The surface we are looking at is mostly helical and rich in charged side chains. It belongs to a 4-oxalocrotonate tautomerase-like domain-containing protein from Pseudonocardiaceae, and an antibody Fv is modelled on top of it. All structures and outcomes here are predictions, not measurements, and real binding may differ.

Here is the target: MPIFEVHVVADRHPPERLDTLLRELSARYAEVLESPVERVRGFVTAHRAEHVSAGGVTGAEAPYATALVLRGRPAEQRHRLIAAFTDVLVDVLGAARGSVRVRIEQVDPDDWGIAGVPAAAARAAEIAARAGGQP

And here is our starting antibody: VH: EVKLVESGGGLVKPGGSLKLSCAASGFSFYNYYMSWVRQSPEKRLEWVAEVNPKGNKKYYPDTVTGRFTISRDNAKNILYLEMSSLRSEDTAMYYCTRTRYSLLKKRFLAYWGQGTLVTVSA VL: DILLTQSPASLSASVGETVTITCRASENIKKYLAWYQQKQGKSPQLLVYNANILKEGVPSRFSGSGSDTQFSLKINTLQPEDFGTYYCQHYDSLPLTFGGGTKLEIK

Predicted starting complex, target first:
């Protein structure tokens, strides 16, 4: 179940821009993972400027995103996701590309619940298909 | 910084052919739909081609269908436009553009190169 | 094909004035409209997308509004660098089409 979070400095962007950010990240997440966009959840956390630092400087806009994927996604796909998220953060927030960080977190399908059922059971065929594409 | 640099324009006779190139940098080229847009001497803008990230789905308006072919080389980060059976009305500045996703997966033309001039004249 | 009709085709204004440019679509395009600025000898540059969202780095004196079939670009307190040609463009469906442009000239 794809979930992402984005950390930004509060009051630097109008609400419509943050809505656009969530929608564009969701679309890219779904496209790269070849997953229905309906499965994607996205969150923005806006931090007070005095609670954010980058390079030892408080209040600098240095967006950070994390994305949870089920273990078994090929490295090429995970790298594409890093690149796509970076581009969207630059495009929408105007962030300097060098300031953006994106982290992919792989989650064991047995530890991911979907409607009360582990993904290992609920998504078994999809997980097997990803693994079957590799020797 | 997104950077798009077109090349390959020039003077060509009616019925001739030309291949344009667009060198892309500053973004993950292989992740984006790319387009070509032309601007006539009368300053009218016309979208003329779009290609998906993989390069296997291509779209054209009726004005150029069958004469223009868009393609891409994702290893080299180059977008191409092959033009054949050129007519005087194809005379224009040709721009390479990178799209961005909008709401509900609609795509708009977010970044533009400087353009390359194609002149079709006897 | 969706036709975009821009009004006016040309406009003369003084620095410091406020101007409004309109774009009418022949079909309902919801909010899938962008505005571009083209300065003399330059390529078009994105100003507004999704009808009312200002691209990062564009001055706040620009604003977009409208939906469905009627759209506007407003420029408050014109600056010398704002003179040029403005285009609307829809992306609701293929083919993508542009308005005919509005040339904004110094009075």
């Amino acid at each position: 179940m794809p979930i992402f979070e984005v950390h930004v400095v509060a009051d630097r962007h109008p609400p419509e821009r943050l809505d656009t950010l969530l929608r564009e990240l969701s679309a890219r997440y779904a496209e790269v993972l070849e997953s229905p966009v309906e499965r994607v959840r996205g969150f923005v956390t806006a931090h007070r400027a005095e609670h954010v630092s980058a390079g030892g400087v408080t209040g600098a806009e240095a967006p950070y995103a994390t994305a949870l994927v089920l273990r078994g996604r090929p490295a090429e796909q995970r790298h594409r996701l890093i690149a796509a998220f970076t581009d969207v953060l630059v495009d929408v927030l105007g962030a300097a590309r060098g300031s953006v960080r994106v982290r992919i977190e792989q989650v064991d399908p047995d530890d991911w619940g979907i409607a009360g059922v582990p993904a290992a059971a609920a998504r078994a065929a999809e997980i097997a298909a990803r693994a079957g594409g590799q020797p | 910084e997104v950077k798009l640099v077109e090349s390959g324009g020039g003077l060509v006779k009616p019925g001739g052919s030309l291949k344009l190139s667009c060198a892309a940098s500053g973004f993950s080229f292989y992740n984006y739909y790319m387009s070509w847009v032309r601007q006539s001497p009368e300053k009218r803008l016309e979208w003329v081609a779009e290609v998906n990230p993989k390069g296997n789905k291509k779209y054209y308006p009726d004005t150029v269908t069958g004469r223009f072919t868009i393609s891409r080389d994702n290893a080299k980060n180059i977008l191409y436009l092959e033009m054949s059976s050129l007519r005087s009305e194809d005379t224009a500045m040709y721009y390479c553009t990178r799209t961005r996703y909008s709401l509900l997966k609609k795509r708009f033309l977010a970044y533009w190169g400087q353009g390359t001039l194609v002149t079709v004249s006897a | 094909d969706i036709l975009l009709t821009q009004s006016p085709a040309s406009l003369s204004a003084s620095v410091g004035e406020t101007v409004t440019i309109t774009c009418r679509a022949s079909e309902n395009i919801k909010k899938y409209l962008a505005w571009y600025q083209q300065k003399q000898g330059k390529s078009p540059q994105l100003l507004v997308y999704n009808a009312n969202i200002l691209k990062e780095g564009v001055p706040s004196r620009f604003s977009g509004s409208g939906s469905d079939t009627q759209f506007s670009l407003k420029i408050n307190t014109l600056q010398p660098e704002d003179f040029g040609t403005y285009y609307c463009q829809h992306y609701d469906s293929l083919p993508l089409t542009f308005g005919g442009g509005t040339k904004l000239e110094i009075k």

Antibody residues carry H: or L: for the heavy or light chain, numbered sequentially along each; target residues have no prefix. Each variant is compared with the parent sequence, the best design so far.

We begin with H:Arg100→Leu and H:Leu103→Glu, where the prediction suggests poorer binding. In CDR-H3, the arginine forms a salt bridge with Glu24 and hydrogen-bonds to the backbone of Asp91; leucine only grazes Asp91. H:Glu103 gives up packing against Arg23. Either loss could matter, and we keep the parent.

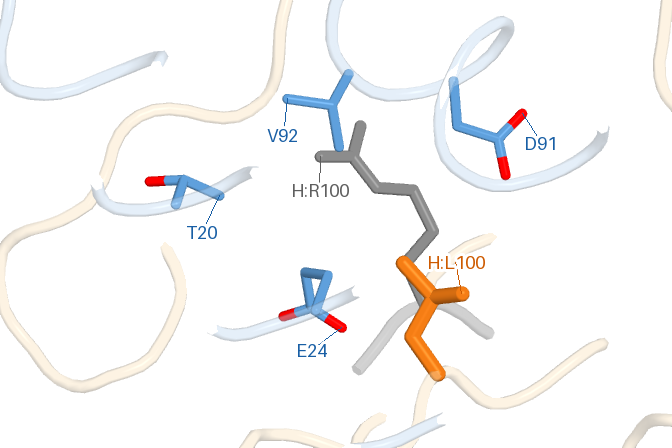
H:Arg100→Leu, with the old side chain gray, the new one orange, and target residues, including Glu24 and Asp91, blue. The close-ups each come from a single predicted structure, whose polar contacts are dashed; only those that persist from model to model count as bonds in the text.

From what the model says, L:Ile53→Arg likely enhances binding. This CDR-L2 isoleucine hardly reaches Thr20. Arginine hydrogen-bonds to Thr20 and the Glu16 backbone and pairs with Asp19, apparently outweighing the like charge of nearby Arg23. We carry it forward.

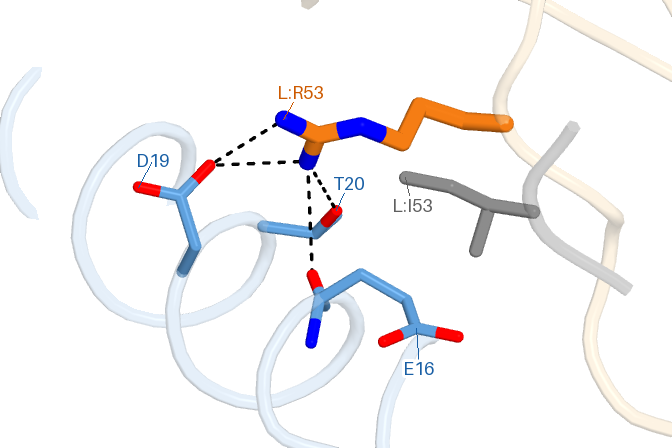
L:Ile53→Arg beside Glu16, Asp19 and Thr20.

Together, H:Asn31→Gln and H:Arg100→Lys are likely very detrimental to binding. In the parent, the CDR-H1 asparagine hydrogen-bonds with Arg28 and Arg80, while H:Arg100 pairs with Glu24. Both mutations are conservative, so exact reach may matter, but the model cannot place this variant reliably. We discard it.

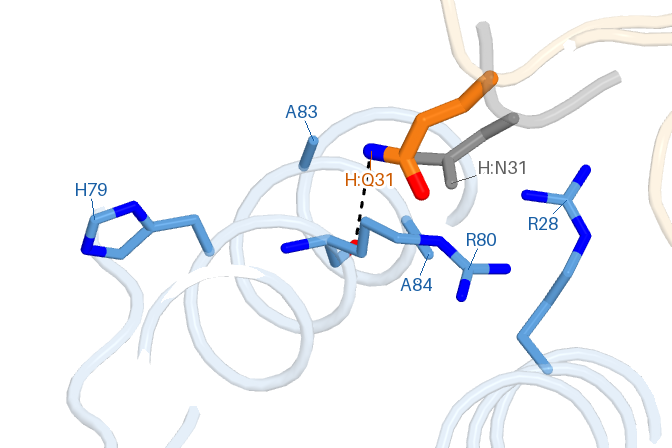
H:Asn31→Gln among Arg28, Arg80 and Ala83.

Evaluating H:Tyr32→Ala, H:Ser102→Tyr and H:Leu104→Glu together suggests better binding. In CDR-H3, the new tyrosine lies against Arg23 and Glu24, where serine had no lasting contact. The other mutations look costly: alanine loses the hydrogen bond to Asp87, and glutamate trades packing on Ala30, Glu31 and Val37 for a like charge near Glu31. Elsewhere, H:Lys54 gains a salt bridge to Glu34. This variant alone cannot assign the credit, and all three mutations join the parent sequence.

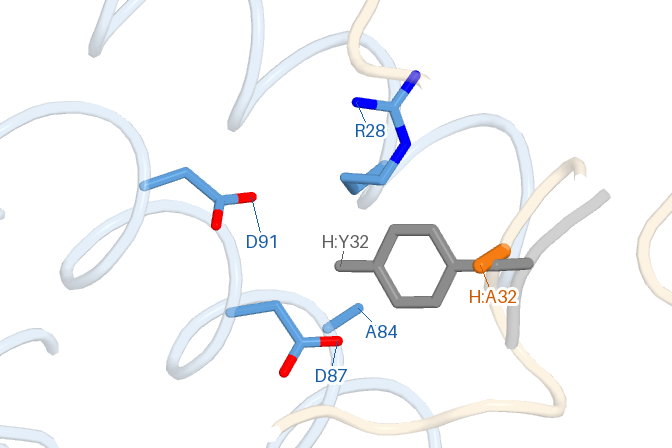
H:Tyr32→Ala with Arg28, Ala84, Asp87 and Asp91.

The model says H:Ser28→Lys with H:Tyr33→Lys likely diminishes binding sharply. In CDR-H1, the serine rests on Ala83 and hydrogen-bonds to Asp87, while the tyrosine only brushes Glu31. No dependable pose emerges, so crowding or repulsion from the target's arginines is only a guess. The parent stays.

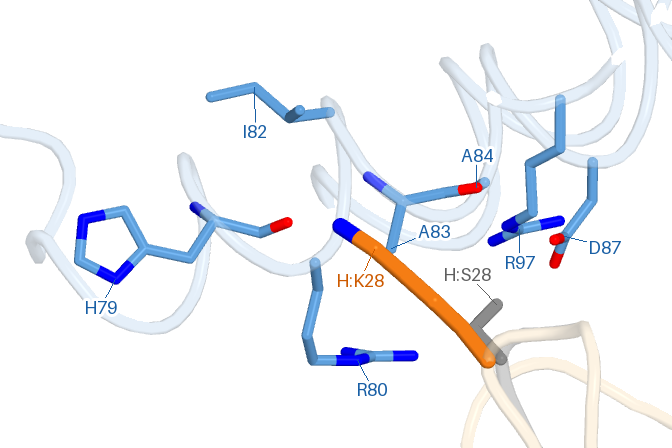
H:Ser28→Lys laid onto the parent's pose, near Ala83, Asp87 and Arg97.

Relative to the parent sequence, L:Asp92→Asn is likely neutral for binding. Neither side chain at this CDR-L3 position steadily touches the target, which probably explains why removing the charge matters little. We retain aspartate.

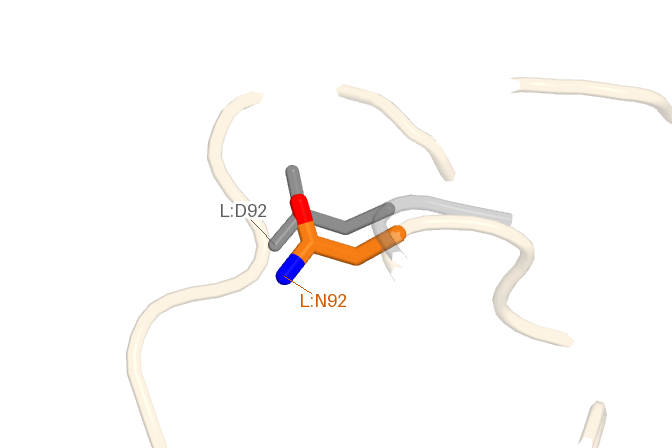
L:Asp92→Asn, with no target residue close enough to draw.

For H:Gly26→Gln, H:Arg100→Asp and H:Tyr111→Leu, the calculation suggests much poorer binding. In the parent, the glycine backbone hydrogen-bonds to Arg97, and the arginine and tyrosine engage the acidic patch of Glu24 and Asp91. Aspartate would plausibly be repelled there, and leucine lacks tyrosine's hydroxyl, but the new pose is too uncertain to tell. None is kept.

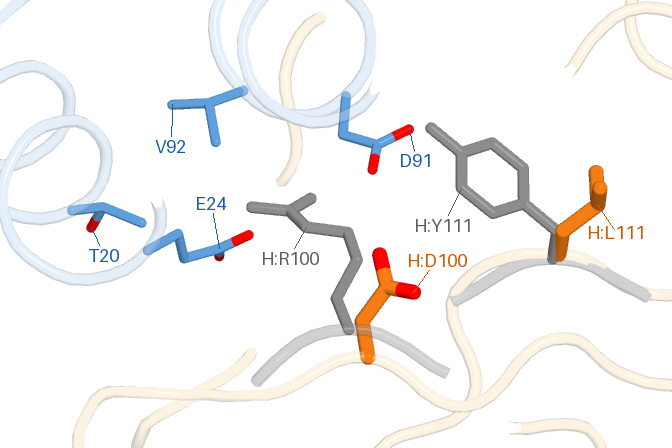
H:Arg100→Asp and H:Tyr111→Leu laid onto the parent's pose, near Glu24 and Asp91.

According to the model, combining H:Tyr30→His, H:Tyr101→Phe and H:Tyr102→Met likely weakens binding. Histidine still leans on Arg80. Phenylalanine keeps the CDR-H3 packing against Arg28 and Glu31 but loses the hydrogen bonds to them, and methionine covers Glu24 without Arg23. These losses are the likelier causes, and we leave the parent unchanged.

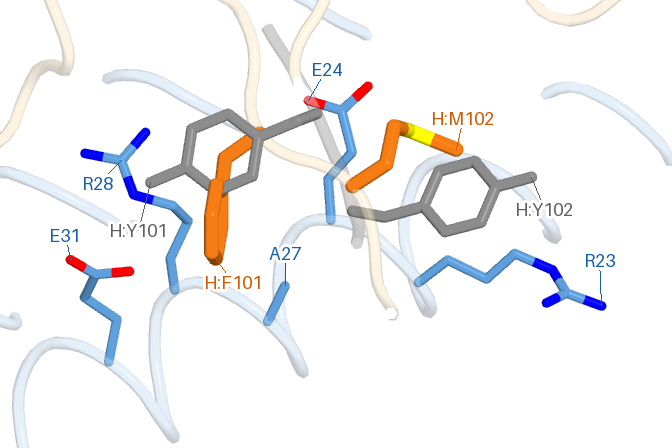
H:Tyr101→Phe and H:Tyr102→Met facing Arg23, Glu24, Arg28 and Glu31.

On its own, H:Tyr102→Ala is likely detrimental to binding. The ring's contact with Arg23 and Glu24 disappears, and alanine merely skims Ala27. A methyl group seems too small to cover those long side chains, so tyrosine stays.

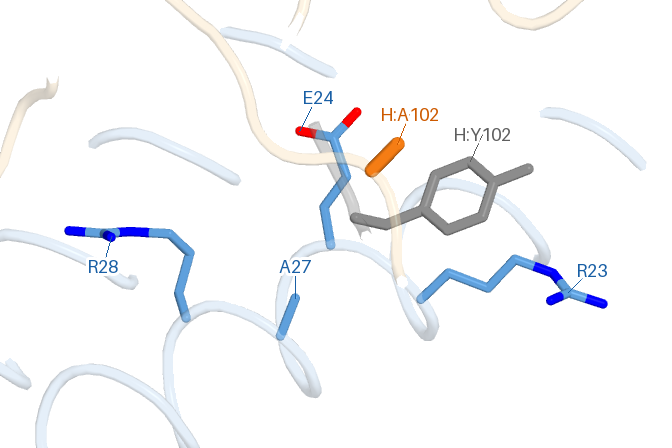
H:Tyr102→Ala beside Arg23, Glu24 and Ala27.

Modelling H:Tyr30→Ile with H:Tyr102→Gly suggests poorer binding. Isoleucine preserves the packing against Arg80, but glycine makes no stable contact, and H:Ser28 loses a hydrogen bond to Asp87. The missing H:Tyr102 ring could suffice as an explanation, though isoleucine may contribute. We take neither.

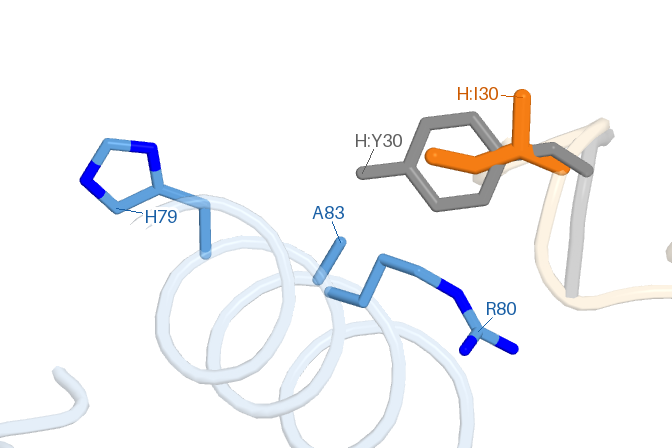
H:Tyr30→Ile next to His79, Arg80 and Ala83.

By the model's account, the reversion L:Arg53→Ile likely has little effect on binding. The polar contacts with Glu16, Asp19 and Thr20 go, while packing against Glu16 remains. Relief from the like charge of Arg23, and a new backbone hydrogen bond from L:Leu54 to Arg17, may compensate. Arginine stays, but its earlier advantage seems to depend on the surrounding sequence.

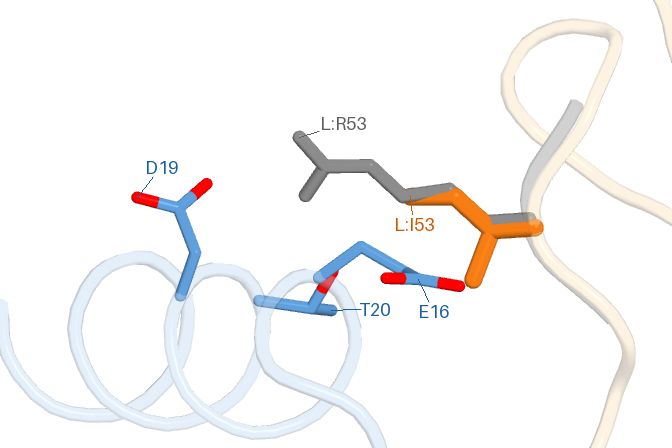
L:Arg53→Ile with Glu16, Asp19 and Thr20.

Another reversion, H:Tyr102→Ser, is likely harmful to binding. Serine finds no steady partner where tyrosine covered Arg23 and Glu24. This isolates one member of the accepted triple mutation and supports the tyrosine's share in that gain. We keep it.

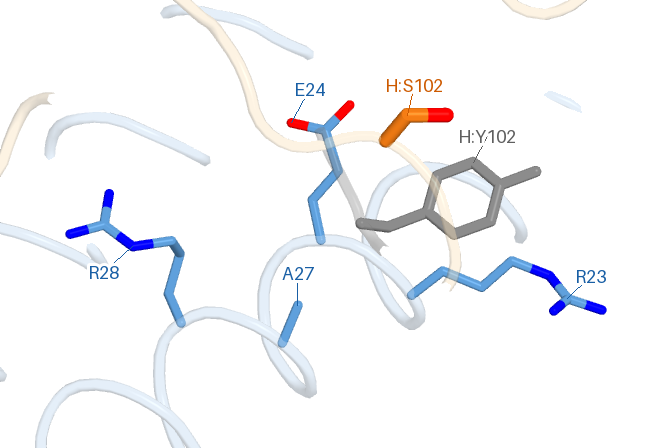
H:Tyr102→Ser near Arg23, Glu24, Ala27 and Arg28.

The prediction for H:Asn31→Trp points to far poorer binding. Tryptophan spreads over Glu76, Arg80 and Ala83 but forfeits asparagine's hydrogen bonds to Arg80. The H:Tyr30 packing and H:Lys54 salt bridge also vanish. Despite new contacts from H:Ser28 and H:Tyr102, bulk appears to be a poor substitute for a close polar fit. Asparagine stays.

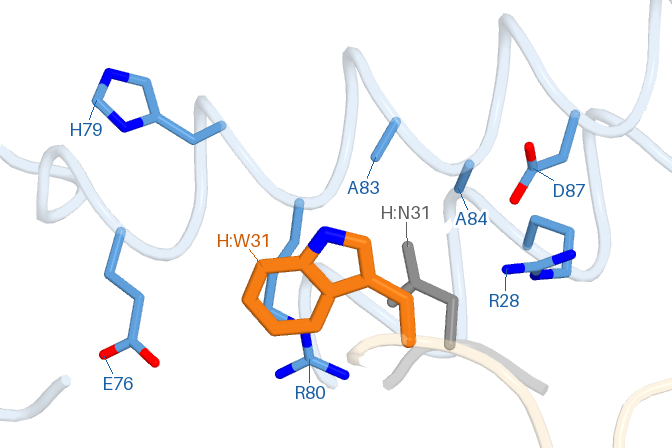
H:Asn31→Trp among Glu76, Arg80 and Ala83.

From what the model says, L:Arg53→Thr likely leaves binding about the same. Like isoleucine, threonine retains only the packing against Glu16, and the L:Leu54 backbone again bonds to Arg17. H:Asn31 also drops a hydrogen bond to Arg80. This light-chain position looks tolerant, and the parent stands.

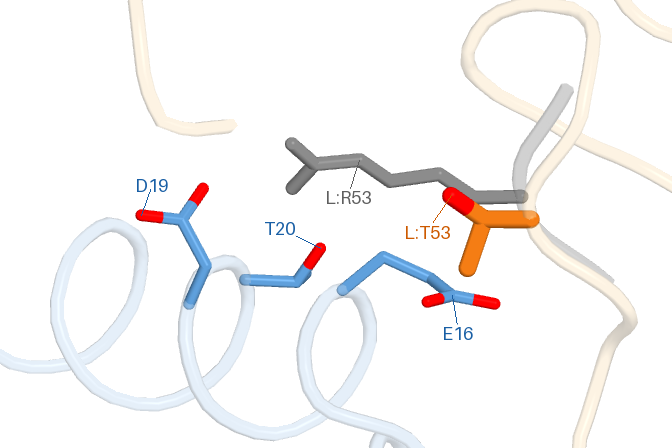
L:Arg53→Thr alongside Glu16, Asp19 and Thr20.

Relative to the parent sequence, H:Arg107→Lys in CDR-H3 with L:Asn52→Asp in CDR-L2 is likely beneficial for binding. Neither position holds a steady target contact before or after. The framework residue L:Tyr49 gains a hydrogen bond to Thr20, while H:Lys54 loses its salt bridge, so the contacts do not clearly explain the gain. We adopt both.

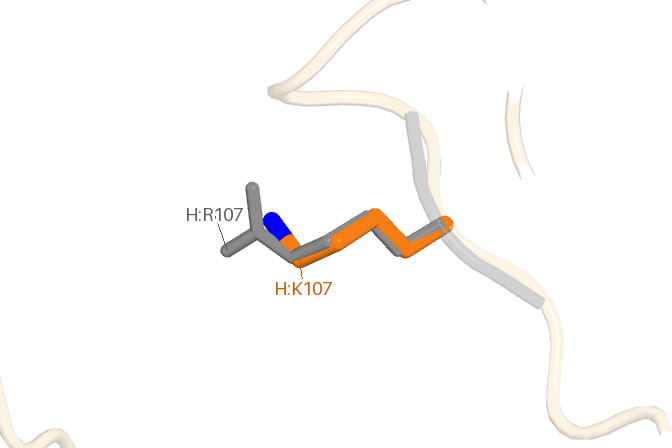
H:Arg107→Lys, with no target residue near enough to show.

That gives us the best design, predicted to bind far better than the start, with a confidently modelled interface. It carries H:Tyr32→Ala, H:Ser102→Tyr, H:Leu104→Glu, H:Arg107→Lys, L:Asn52→Asp and L:Ile53→Arg.

Here is its sequence: VH: EVKLVESGGGLVKPGGSLKLSCAASGFSFYNAYMSWVRQSPEKRLEWVAEVNPKGNKKYYPDTVTGRFTISRDNAKNILYLEMSSLRSEDTAMYYCTRTRYYLEKKKFLAYWGQGTLVTVSA VL: DILLTQSPASLSASVGETVTITCRASENIKKYLAWYQQKQGKSPQLLVYNADRLKEGVPSRFSGSGSDTQFSLKINTLQPEDFGTYYCQHYDSLPLTFGGGTKLEIK

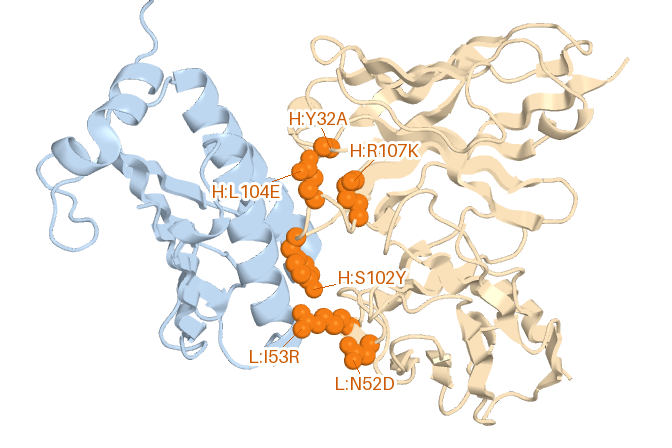
The whole final complex, target pale blue and antibody pale orange, with side chains that differ from the start as orange spheres.

So what does this target want? The predictions most directly favor a compact hydrogen-bonding side chain, H:Asn31, at Arg80, and a broad aromatic one, H:Tyr102, across Arg23 and Glu24. They also favor keeping small, polar H:Ser28 at Asp87, H:Gly26 at Arg97, the hydroxyl-bearing ring of H:Tyr101 at Arg28 and Glu31, and positive H:Arg100 with H:Tyr111 at the acidic patch, though that evidence comes from combined mutations. H:Arg98, never varied, adds a salt bridge to Asp91.

On the light chain, L:Tyr49 meets Thr20 and L:Glu56 rests against Arg17, Leu93 and Gly94, while L:Arg53 can give way to isoleucine or threonine. The predictions argue against adding bulk at H:Asn31 or shrinking H:Tyr102, and, less directly, against replacing H:Arg100 or putting lysines in place of H:Ser28 and H:Tyr33.